Designing a minibinder for a DUF1799 protein

A tryptophan sits in a short loop of the DUF1799 domain-containing protein from Pigmentiphaga litoralis, just where a strand gives way to a helix. Its broad indole ring is the landmark of the site approached here by a minibinder of 63 residues.

Target sequence: MYWTAPGQKELDNWGLTMADVMPAAVEMWPDNVLIQRVFRTLQTQWVLGGTGKPTGLNYASLSFVMRRCGVPRKDMDDVFDGIQVMEAAALDQMYKG

Starting binder: QPPPVVVFEAPSKKVVKKVESRFSDDDLDILKNEPHPSDKKALRINLRFIGALIIEAKKLLKQ

Modelled complex:
Amino acid sequence: MYWTAPGQKELDNWGLTMADVMPAAVEMWPDNVLIQRVFRTLQTQWVLGGTGKPTGLNYASLSFVMRRCGVPRKDMDDVFDGIQVMEAAALDQMYKG
Amino acid sequence: QPPPVVVFEAPSKKVVKKVESRFSDDDLDILKNEPHPSDKKALRINLRFIGALIIEAKKLLKQ
């Protein structure tokens, strides 16, 4: 499997840069992997405000989702705190970007 | 020396650059160069970045 870069003329014709078309790998540190998996499962369950815009995650299923993702009991408090960090970053990205 | 990292694959560098524009240069430096602290501060910066990436990748629908 390999990828060949488009030609510069081709990108210029469409008003694109290489950054527009090339997939990117971003490092995720191992201690955050479980937190990220729980977050991705929860993020379909945003609580919507009166305007129809998300205000926060629905935490009702969090314990179930943590078990499904294999979070050990000793790590549940840390994962919970991490979910709140990701929630805040996600809301900021939704409204400031 | 540094512990192994897991790669999160973003759909394009454009998505990554947009998220990067919302982080300070100091935070971005930690993401790129800081070898593996058990330090929660560094872990939280990485986590904030990933959370924002997930949203940006999924919420570019208005484009």

In the starting complex, the binder's strand pairs with the target strand from Ala24 to Met28. The binder's third helix runs past the tryptophan, target Trp29, and along the target helices that carry Asn32, Phe39, Met86 and Gln93. The binder's first helix reaches target Ala19 and the end of the target chain.

Nothing here is measured: the structures are computed, and each change is judged by how a prediction model rates the interface. Each candidate is built on the best design so far, called the reference, and compared with it. Mutations always refer to the binder.

The first candidate combines p.Val6Tyr, p.Val19Phe and p.Glu56His, and predicted binding is reduced. On the binder strand, Tyr6 keeps the valine's contacts and adds target Pro30, while Phe19 in the first helix settles against target Gln93. However, His56 loses the glutamate's hydrogen bond to Gln93, and binder Arg22 leaves target Lys96 to bond with Gln93 instead. The added aromatic surface apparently does not pay for this rearrangement.

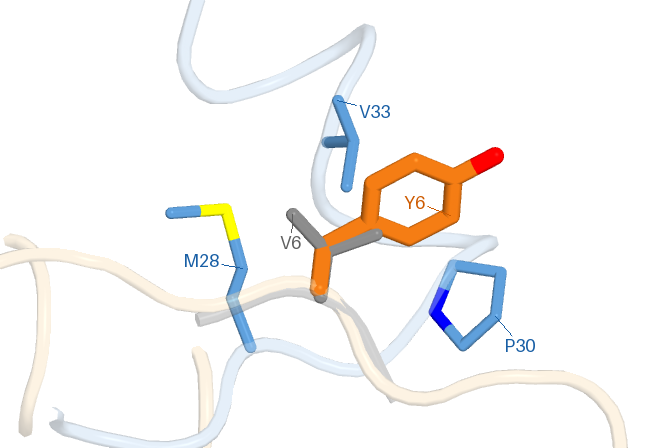
The p.Val6Tyr site, with the old side chain in gray, the new one in orange, and target Met28, Pro30 and Val33 in blue. Dashes in these pictures mark polar contacts in a single prediction; only those that persist from model to model count as bonds in the text.

With p.Glu34Leu, p.Asn46Gln and p.Gly51Ala, predicted binding improves. Binder Glu34 only grazes target Trp29 from its loop, whereas leucine rests against both Trp29 and Glu27 and removes a negative charge near the latter. In the binder's third helix, Gln46 preserves the hydrogen bonds to target Asn32 and the backbone of Glu27 and Trp29, while its packing moves from Trp29 to Met28. Ala51 puts a methyl group against target Met86 and should also suit a helix better than glycine. Any of these could contribute, and all three enter the new reference.

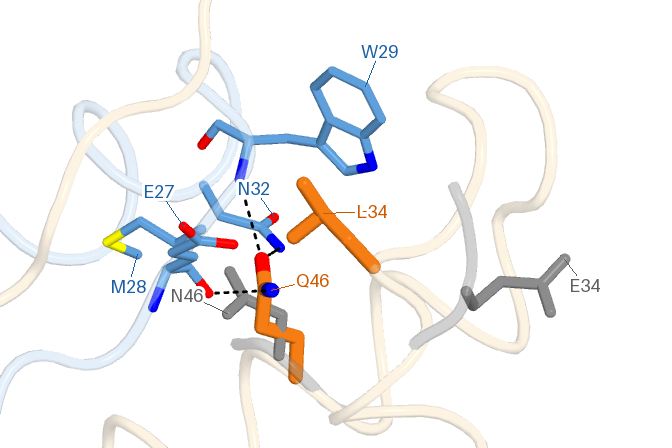
The p.Asn46Gln and p.Glu34Leu sites beside target Glu27, Met28, Trp29 and Asn32.

Next come p.Pro35Met, p.Gln46Pro and p.Glu56Ile, which sharply reduce predicted binding. The model cannot place this binder with confidence, so its contacts are unknown. In the reference, binder Pro35 lies against target Trp29, Glu56 bonds to target Gln93, and Gln46 bonds to the target backbone. Proline at 46 is a plausible culprit, since it cannot donate those hydrogen bonds and tends to disrupt a helix.

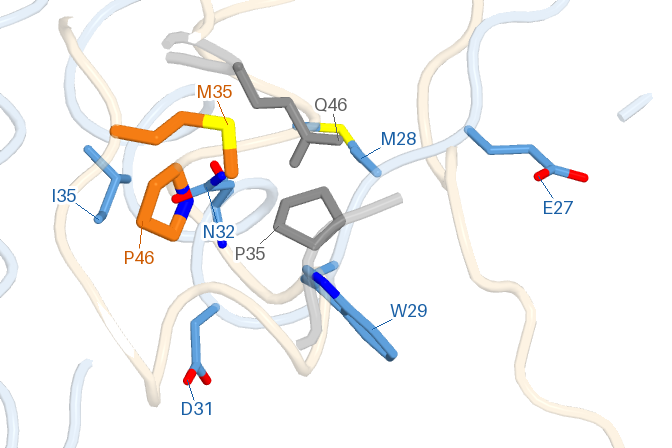
The p.Gln46Pro and p.Pro35Met sites, overlaid on the earlier pose near target Glu27, Trp29 and Asn32.

The pair p.Val5Pro and p.Val7Lys leaves predicted binding essentially unchanged. Binder position 5, just before the strand, trades contact with target Trp29 for Glu27, and Lys7 only brushes target Ala25, where valine sits snugly. The strands pair through backbone atoms, which may explain the tolerance. Neither mutation is kept.

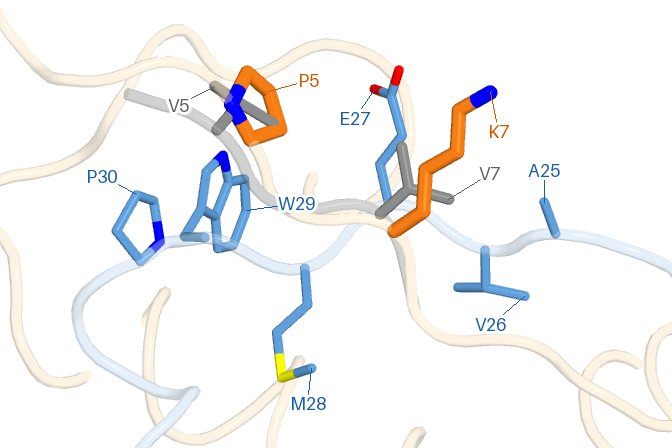
The p.Val5Pro and p.Val7Lys sites along target residues Ala25 to Pro30.

Predicted binding also holds about level with p.Arg22Tyr and p.Phe49Val. In the first helix, Tyr22 gives up the arginine's hydrogen bond to the backbone of target Lys96 but leans on Lys96 and Gln93. In the third, the smaller Val49 no longer reaches target Val26. New contacts elsewhere, including binder Leu31 and Gln46 against target Trp29, may offset the losses. The reference stays.

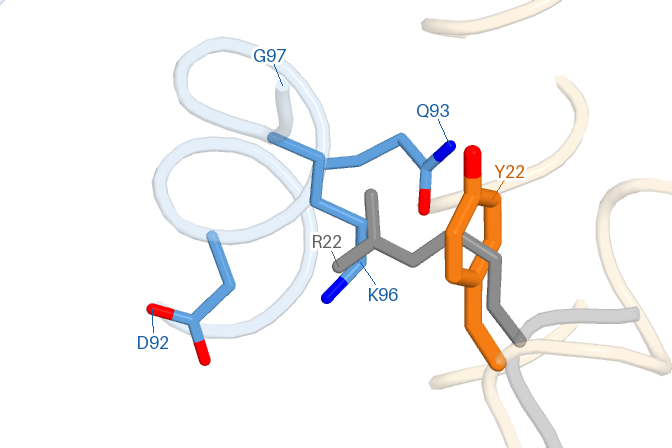
The p.Arg22Tyr site with target Asp92, Gln93, Lys96 and Gly97.

A candidate carrying p.Pro11Val, p.Lys13Ile and p.Ala51Phe shows a large drop in predicted binding. No reliable arrangement of the complex emerges. Beforehand, binder Pro11 hardly meets the target, Lys13 bonds to target Met22 through its backbone, and Ala51 sits directly against target Met86. A phenyl ring may simply be too large for that last spot, although the other mutations cannot be cleared.

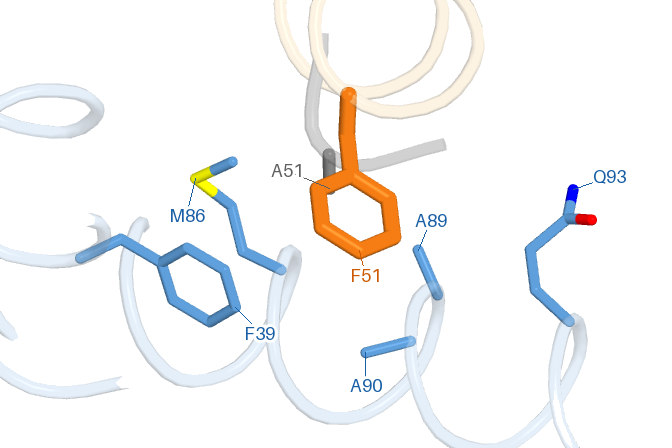
The p.Ala51Phe site among target Phe39, Met86, Ala89, Ala90 and Gln93.

Introducing p.Lys13Gln and p.Ser38Pro improves predicted binding. In the first helix, Gln13 switches its backbone hydrogen bond from target Met22 to Ala19 and nestles against Ala19 and Ala24. Binder Ser38, in a loop, has no lasting target contact, but proline there meets target Trp29 as binder Pro37 lets go. Proline rings pair well with aromatic faces and can stiffen loops, though the two mutations' effects are not separated. Both are carried forward.

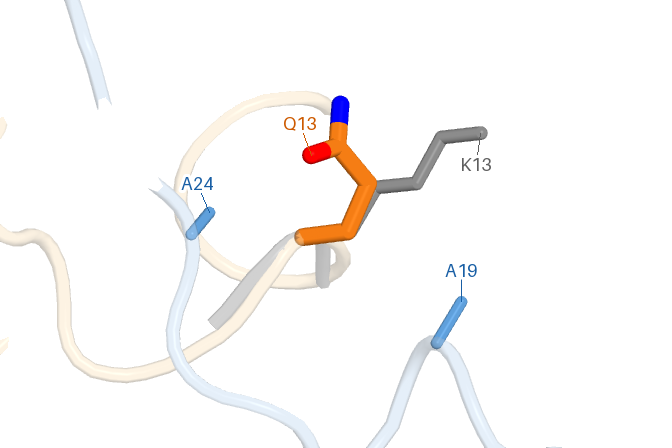
The p.Lys13Gln site next to target Ala19 and Ala24.

Under p.Val19Gly and p.Leu43His, predicted binding falls. Binder Leu43, in the third helix, lies against target Trp29, Asp31 and Asn32; histidine keeps Trp29 and adds a hydrogen bond to Asn32, but sheds the other packing. Gly19 loses a faint contact with target Gln93 and may loosen the first helix. The binder also shifts, breaking its strand's hydrogen bonds to target Val26 and Met28, which could account for the decline.

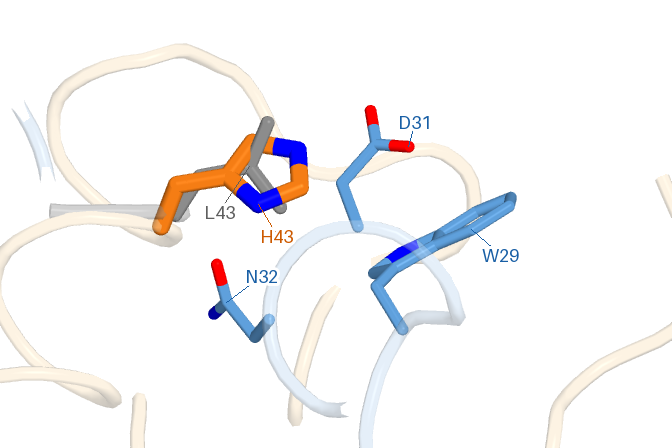
The p.Leu43His site with target Trp29, Asp31 and Asn32.

Together, p.Lys14Gln, p.Ala51Glu and p.Ala52Tyr greatly reduce predicted binding. Gln14 in the first helix largely loses the lysine's contact with target Asp20. The other two actually gain contacts: Glu51 extends to target Ala89 and Ala90, and Tyr52 bonds to target Asp92. Yet Glu51 brings a charge into the nonpolar patch around target Phe39 and Met86, and stripping water from a carboxylate probably costs more than the extra packing returns.

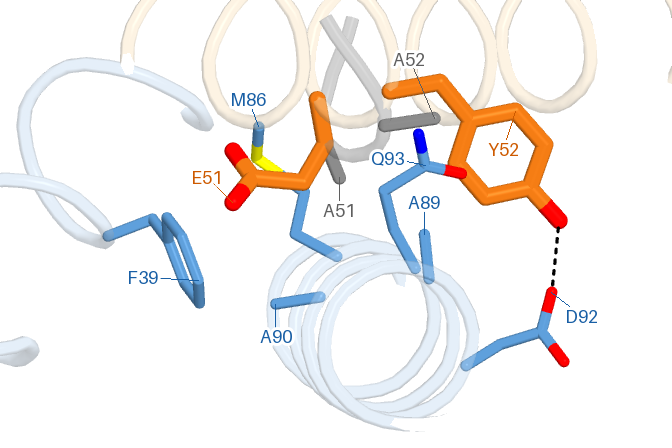
The p.Ala51Glu and p.Ala52Tyr sites facing target Phe39, Met86, Ala89, Ala90, Asp92 and Gln93.

The combination of p.Arg22Leu, p.Leu34Phe and p.Ala51Val lowers predicted binding. Leu22 cannot make the arginine's hydrogen bond to target Gln93, and Phe34 retains target Trp29 but loses Glu27. Val51 reaches target Ala89 and Ala90, while its binder neighbor Ile50 comes off target Met86. This hints that even modest bulk at 51 crowds the helices.

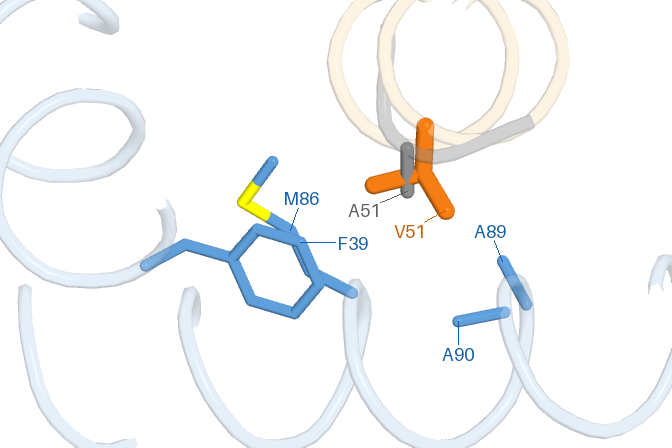
The p.Ala51Val site amid target Phe39, Met86, Ala89 and Ala90.

Predicted binding is reduced by p.Val7Lys, p.Leu43Gln and p.Gln46Asn. Lys7 gains a salt bridge with target Glu27, and the binder's new Gln43 adds a hydrogen bond to target Asn32. The shorter Asn46 keeps its hydrogen bonds too. However, binder positions 35, 42, 43 and 46 all lose their packing against target Trp29, suggesting that new polar links are a poor exchange for covering the ring.

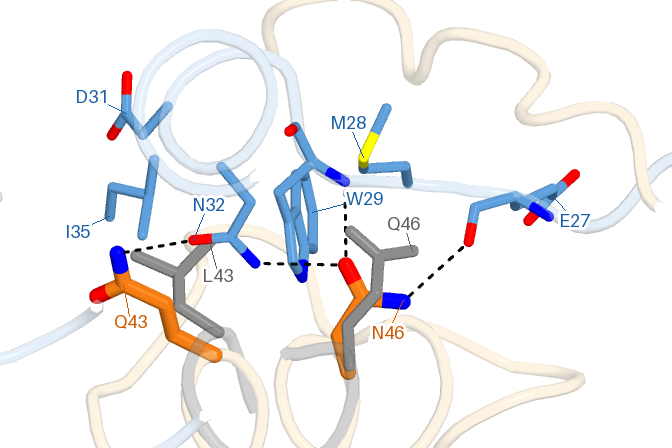
The p.Gln46Asn and p.Leu43Gln sites near target Glu27, Met28, Trp29, Asp31 and Asn32.

With p.Arg22Phe and p.Gln46Ala, predicted binding drops steeply. The binder's placement is too uncertain to read contacts from. Phenylalanine cannot reproduce the arginine's hydrogen bond to target Gln93, and alanine removes the amide that ties binder position 46 to target Glu27, Trp29 and Asn32. Since the similar tyrosine is tolerated at 22 in an earlier candidate, the missing amide is the likelier cause.

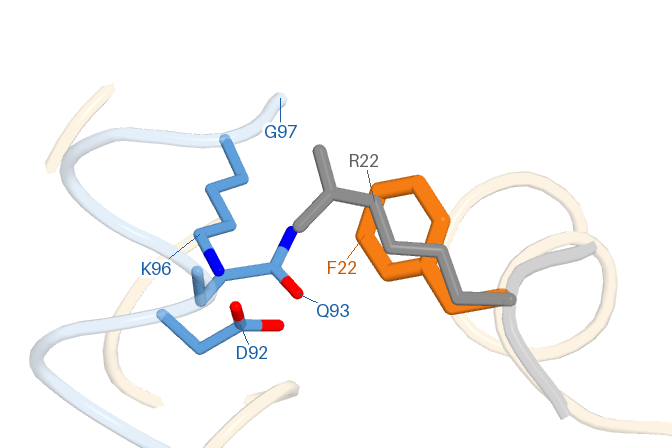
The p.Arg22Phe site, overlaid on the earlier pose beside target Asp92, Gln93, Lys96 and Gly97.

Two mutations in the third helix, p.Leu43Ala and p.Leu47Val, reduce predicted binding. Ala43 still touches target Trp29 but no longer fills the space by Asp31 and Asn32. Val47 exchanges target Gly82 for Val85 and keeps its other partners. Binder Leu34 also loses its hold on target Glu27 and Trp29, so the smaller side chains may unsettle the adjoining loop.

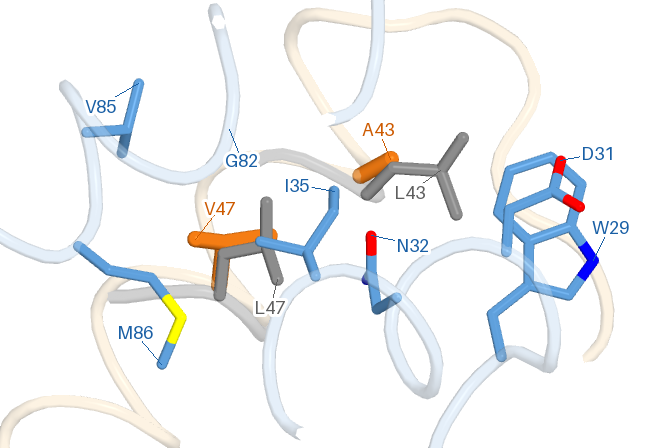
The p.Leu47Val and p.Leu43Ala sites with target Trp29, Asn32, Ile35, Gly82, Val85 and Met86.

When p.Leu34Glu accompanies p.Leu43His, predicted binding declines. Glu34 contacts target Trp29 and even hydrogen bonds to it, but loses the leucine's contact with target Glu27, perhaps through charge repulsion. His43 gives up target Asp31, and binder Pro35 loses its backbone hydrogen bond to Trp29. The nonpolar pair seems to fit this corner better.

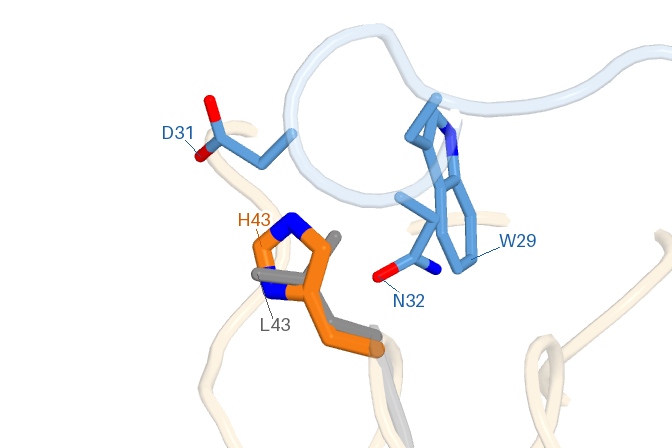
The p.Leu43His site alongside target Trp29, Asp31 and Asn32.

Pairing p.Arg22Gln with p.Leu34Pro weakens predicted binding. Gln22 maintains the hydrogen bond to target Gln93 but lacks the arginine's reach to Lys96 and Gly97. Pro34 stays on target Trp29 while losing Glu27, and the bond from binder Pro35 to Trp29 disappears again. Consecutive prolines may restrict the loop to a less suitable shape.

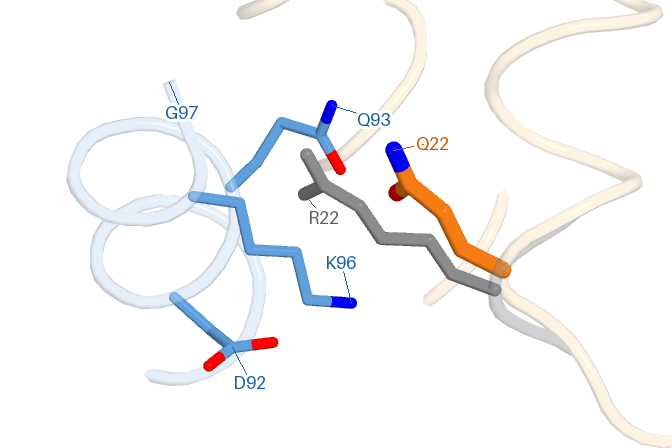
The p.Arg22Gln site near target Asp92, Gln93, Lys96 and Gly97.

The candidate with p.Val5Asn and p.Lys17Arg has improved predicted binding. Where binder Val5 simply rests against target Glu27, asparagine also hydrogen bonds to it and reaches Met28, and binder Pro3 comes to lie on target Pro30. Position 17, in the first helix, has no persistent target contact before or after. The contacts therefore point toward Asn5, though an indirect effect of Arg17 remains possible. Both join the reference.

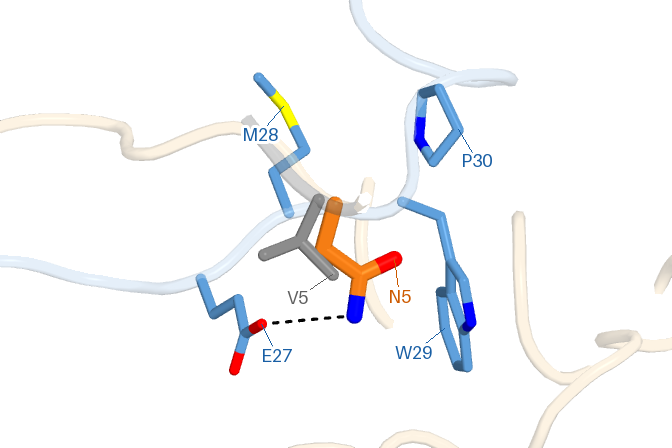
The p.Val5Asn site with target Glu27, Met28, Trp29 and Pro30.

Adding p.Pro35Ser, p.Leu43Lys and p.Lys58Glu makes little difference to predicted binding. Ser35 loses the proline's packing against target Trp29 but preserves the backbone hydrogen bond. Lys43 also leaves the ring, while forming a salt bridge with target Asp31 that may compensate. Binder position 58, late in the third helix, only skims the target with either charge. The reference is retained.

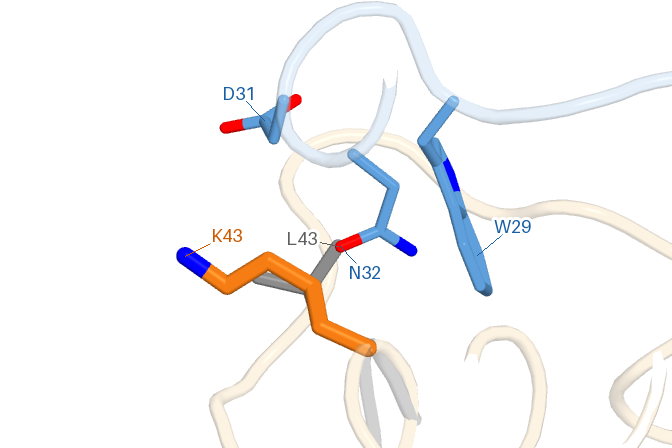
The p.Leu43Lys site beside target Trp29, Asp31 and Asn32.

Predicted binding decreases with p.Pro3His, p.Leu34His and p.Ala42Val. Near the start of the binder, His3 loses target Pro30, and in the loop His34 keeps target Trp29 but not Glu27. Val42 in the third helix makes less contact with Trp29 than the smaller alanine does, and the backbone bond from binder Pro35 is lost. A branched side chain may fit poorly so close to the ring.

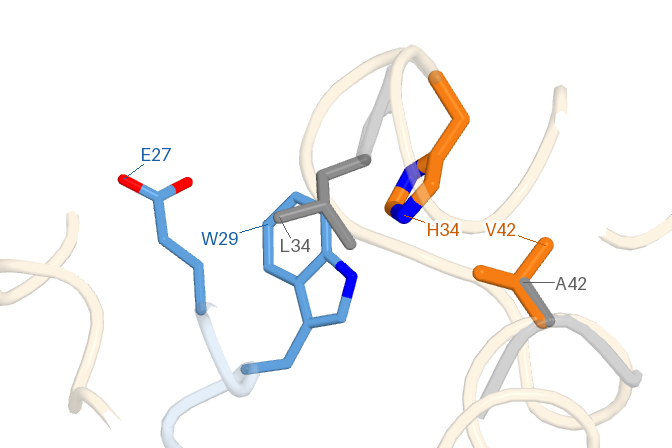
The p.Leu34His and p.Ala42Val sites with target Glu27 and Trp29.

Combining p.Asn5Pro and p.Leu43Lys reduces predicted binding. Pro5 still touches target Glu27 but forfeits the hydrogen bond and the Met28 contact, and binder Pro3 leaves target Pro30. Lys43 again trades packing for a salt bridge with target Asp31. Because that trade also appears in a candidate with no net change, losing Asn5 is the more likely explanation.

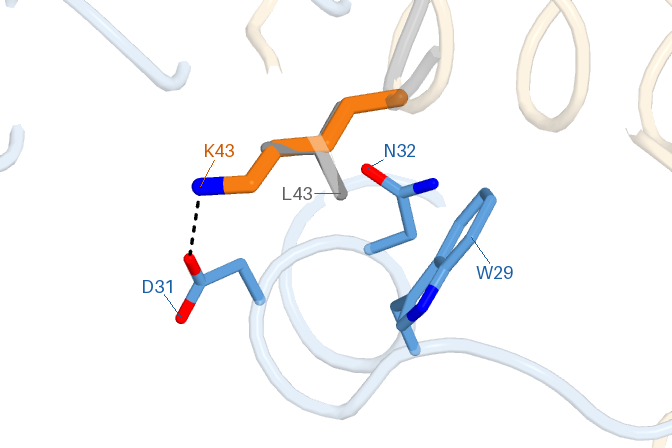
The p.Leu43Lys site shown with target Trp29, Asp31 and Asn32.

The best design overall carries p.Val5Asn, p.Lys13Gln, p.Lys17Arg, p.Glu34Leu, p.Ser38Pro, p.Asn46Gln and p.Gly51Ala. Its predicted binding is greatly improved over the start, and its interface is modelled with confidence.

Final binder: QPPPNVVFEAPSQKVVRKVESRFSDDDLDILKNLPHPPDKKALRIQLRFIAALIIEAKKLLKQ

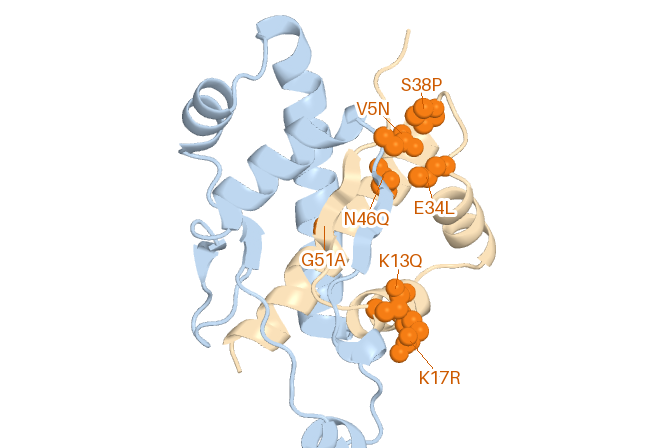
The whole final complex, with the target in pale blue, the binder in pale orange, and side chains that differ from the start as orange spheres.

The predictions favor a binder that surrounds target Trp29 with compact nonpolar side chains, here Leu34, Pro35, Pro38, Ala42 and Leu43. Mutations always come in groups, so preferences at single positions are inferences. Still, every replacement of Leu34 loses target Glu27 and accompanies reduced predicted binding, and the only tolerated candidate lacking Leu43 has a lysine paired with target Asp31. Binder position 46 appears to need an amide that can bond to the target backbone and Asn32, preferably glutamine.

Beside this cluster, the favored design pairs binder residues 6 to 10 with the target strand and offers target Glu27 a hydrogen bond from Asn5. Along the binder's third helix, Leu47, Ile50, Ile54 and Ile55 supply a nonpolar face, Ala51 fits against target Phe39 and Met86, and Glu56 bonds to target Gln93. The predictions argue against bulk or charge at 51, proline or alanine at 46, trimming both leucines at 43 and 47, and changes that disturb the strand pairing or the backbone hydrogen bond from binder position 35 to the target's tryptophan.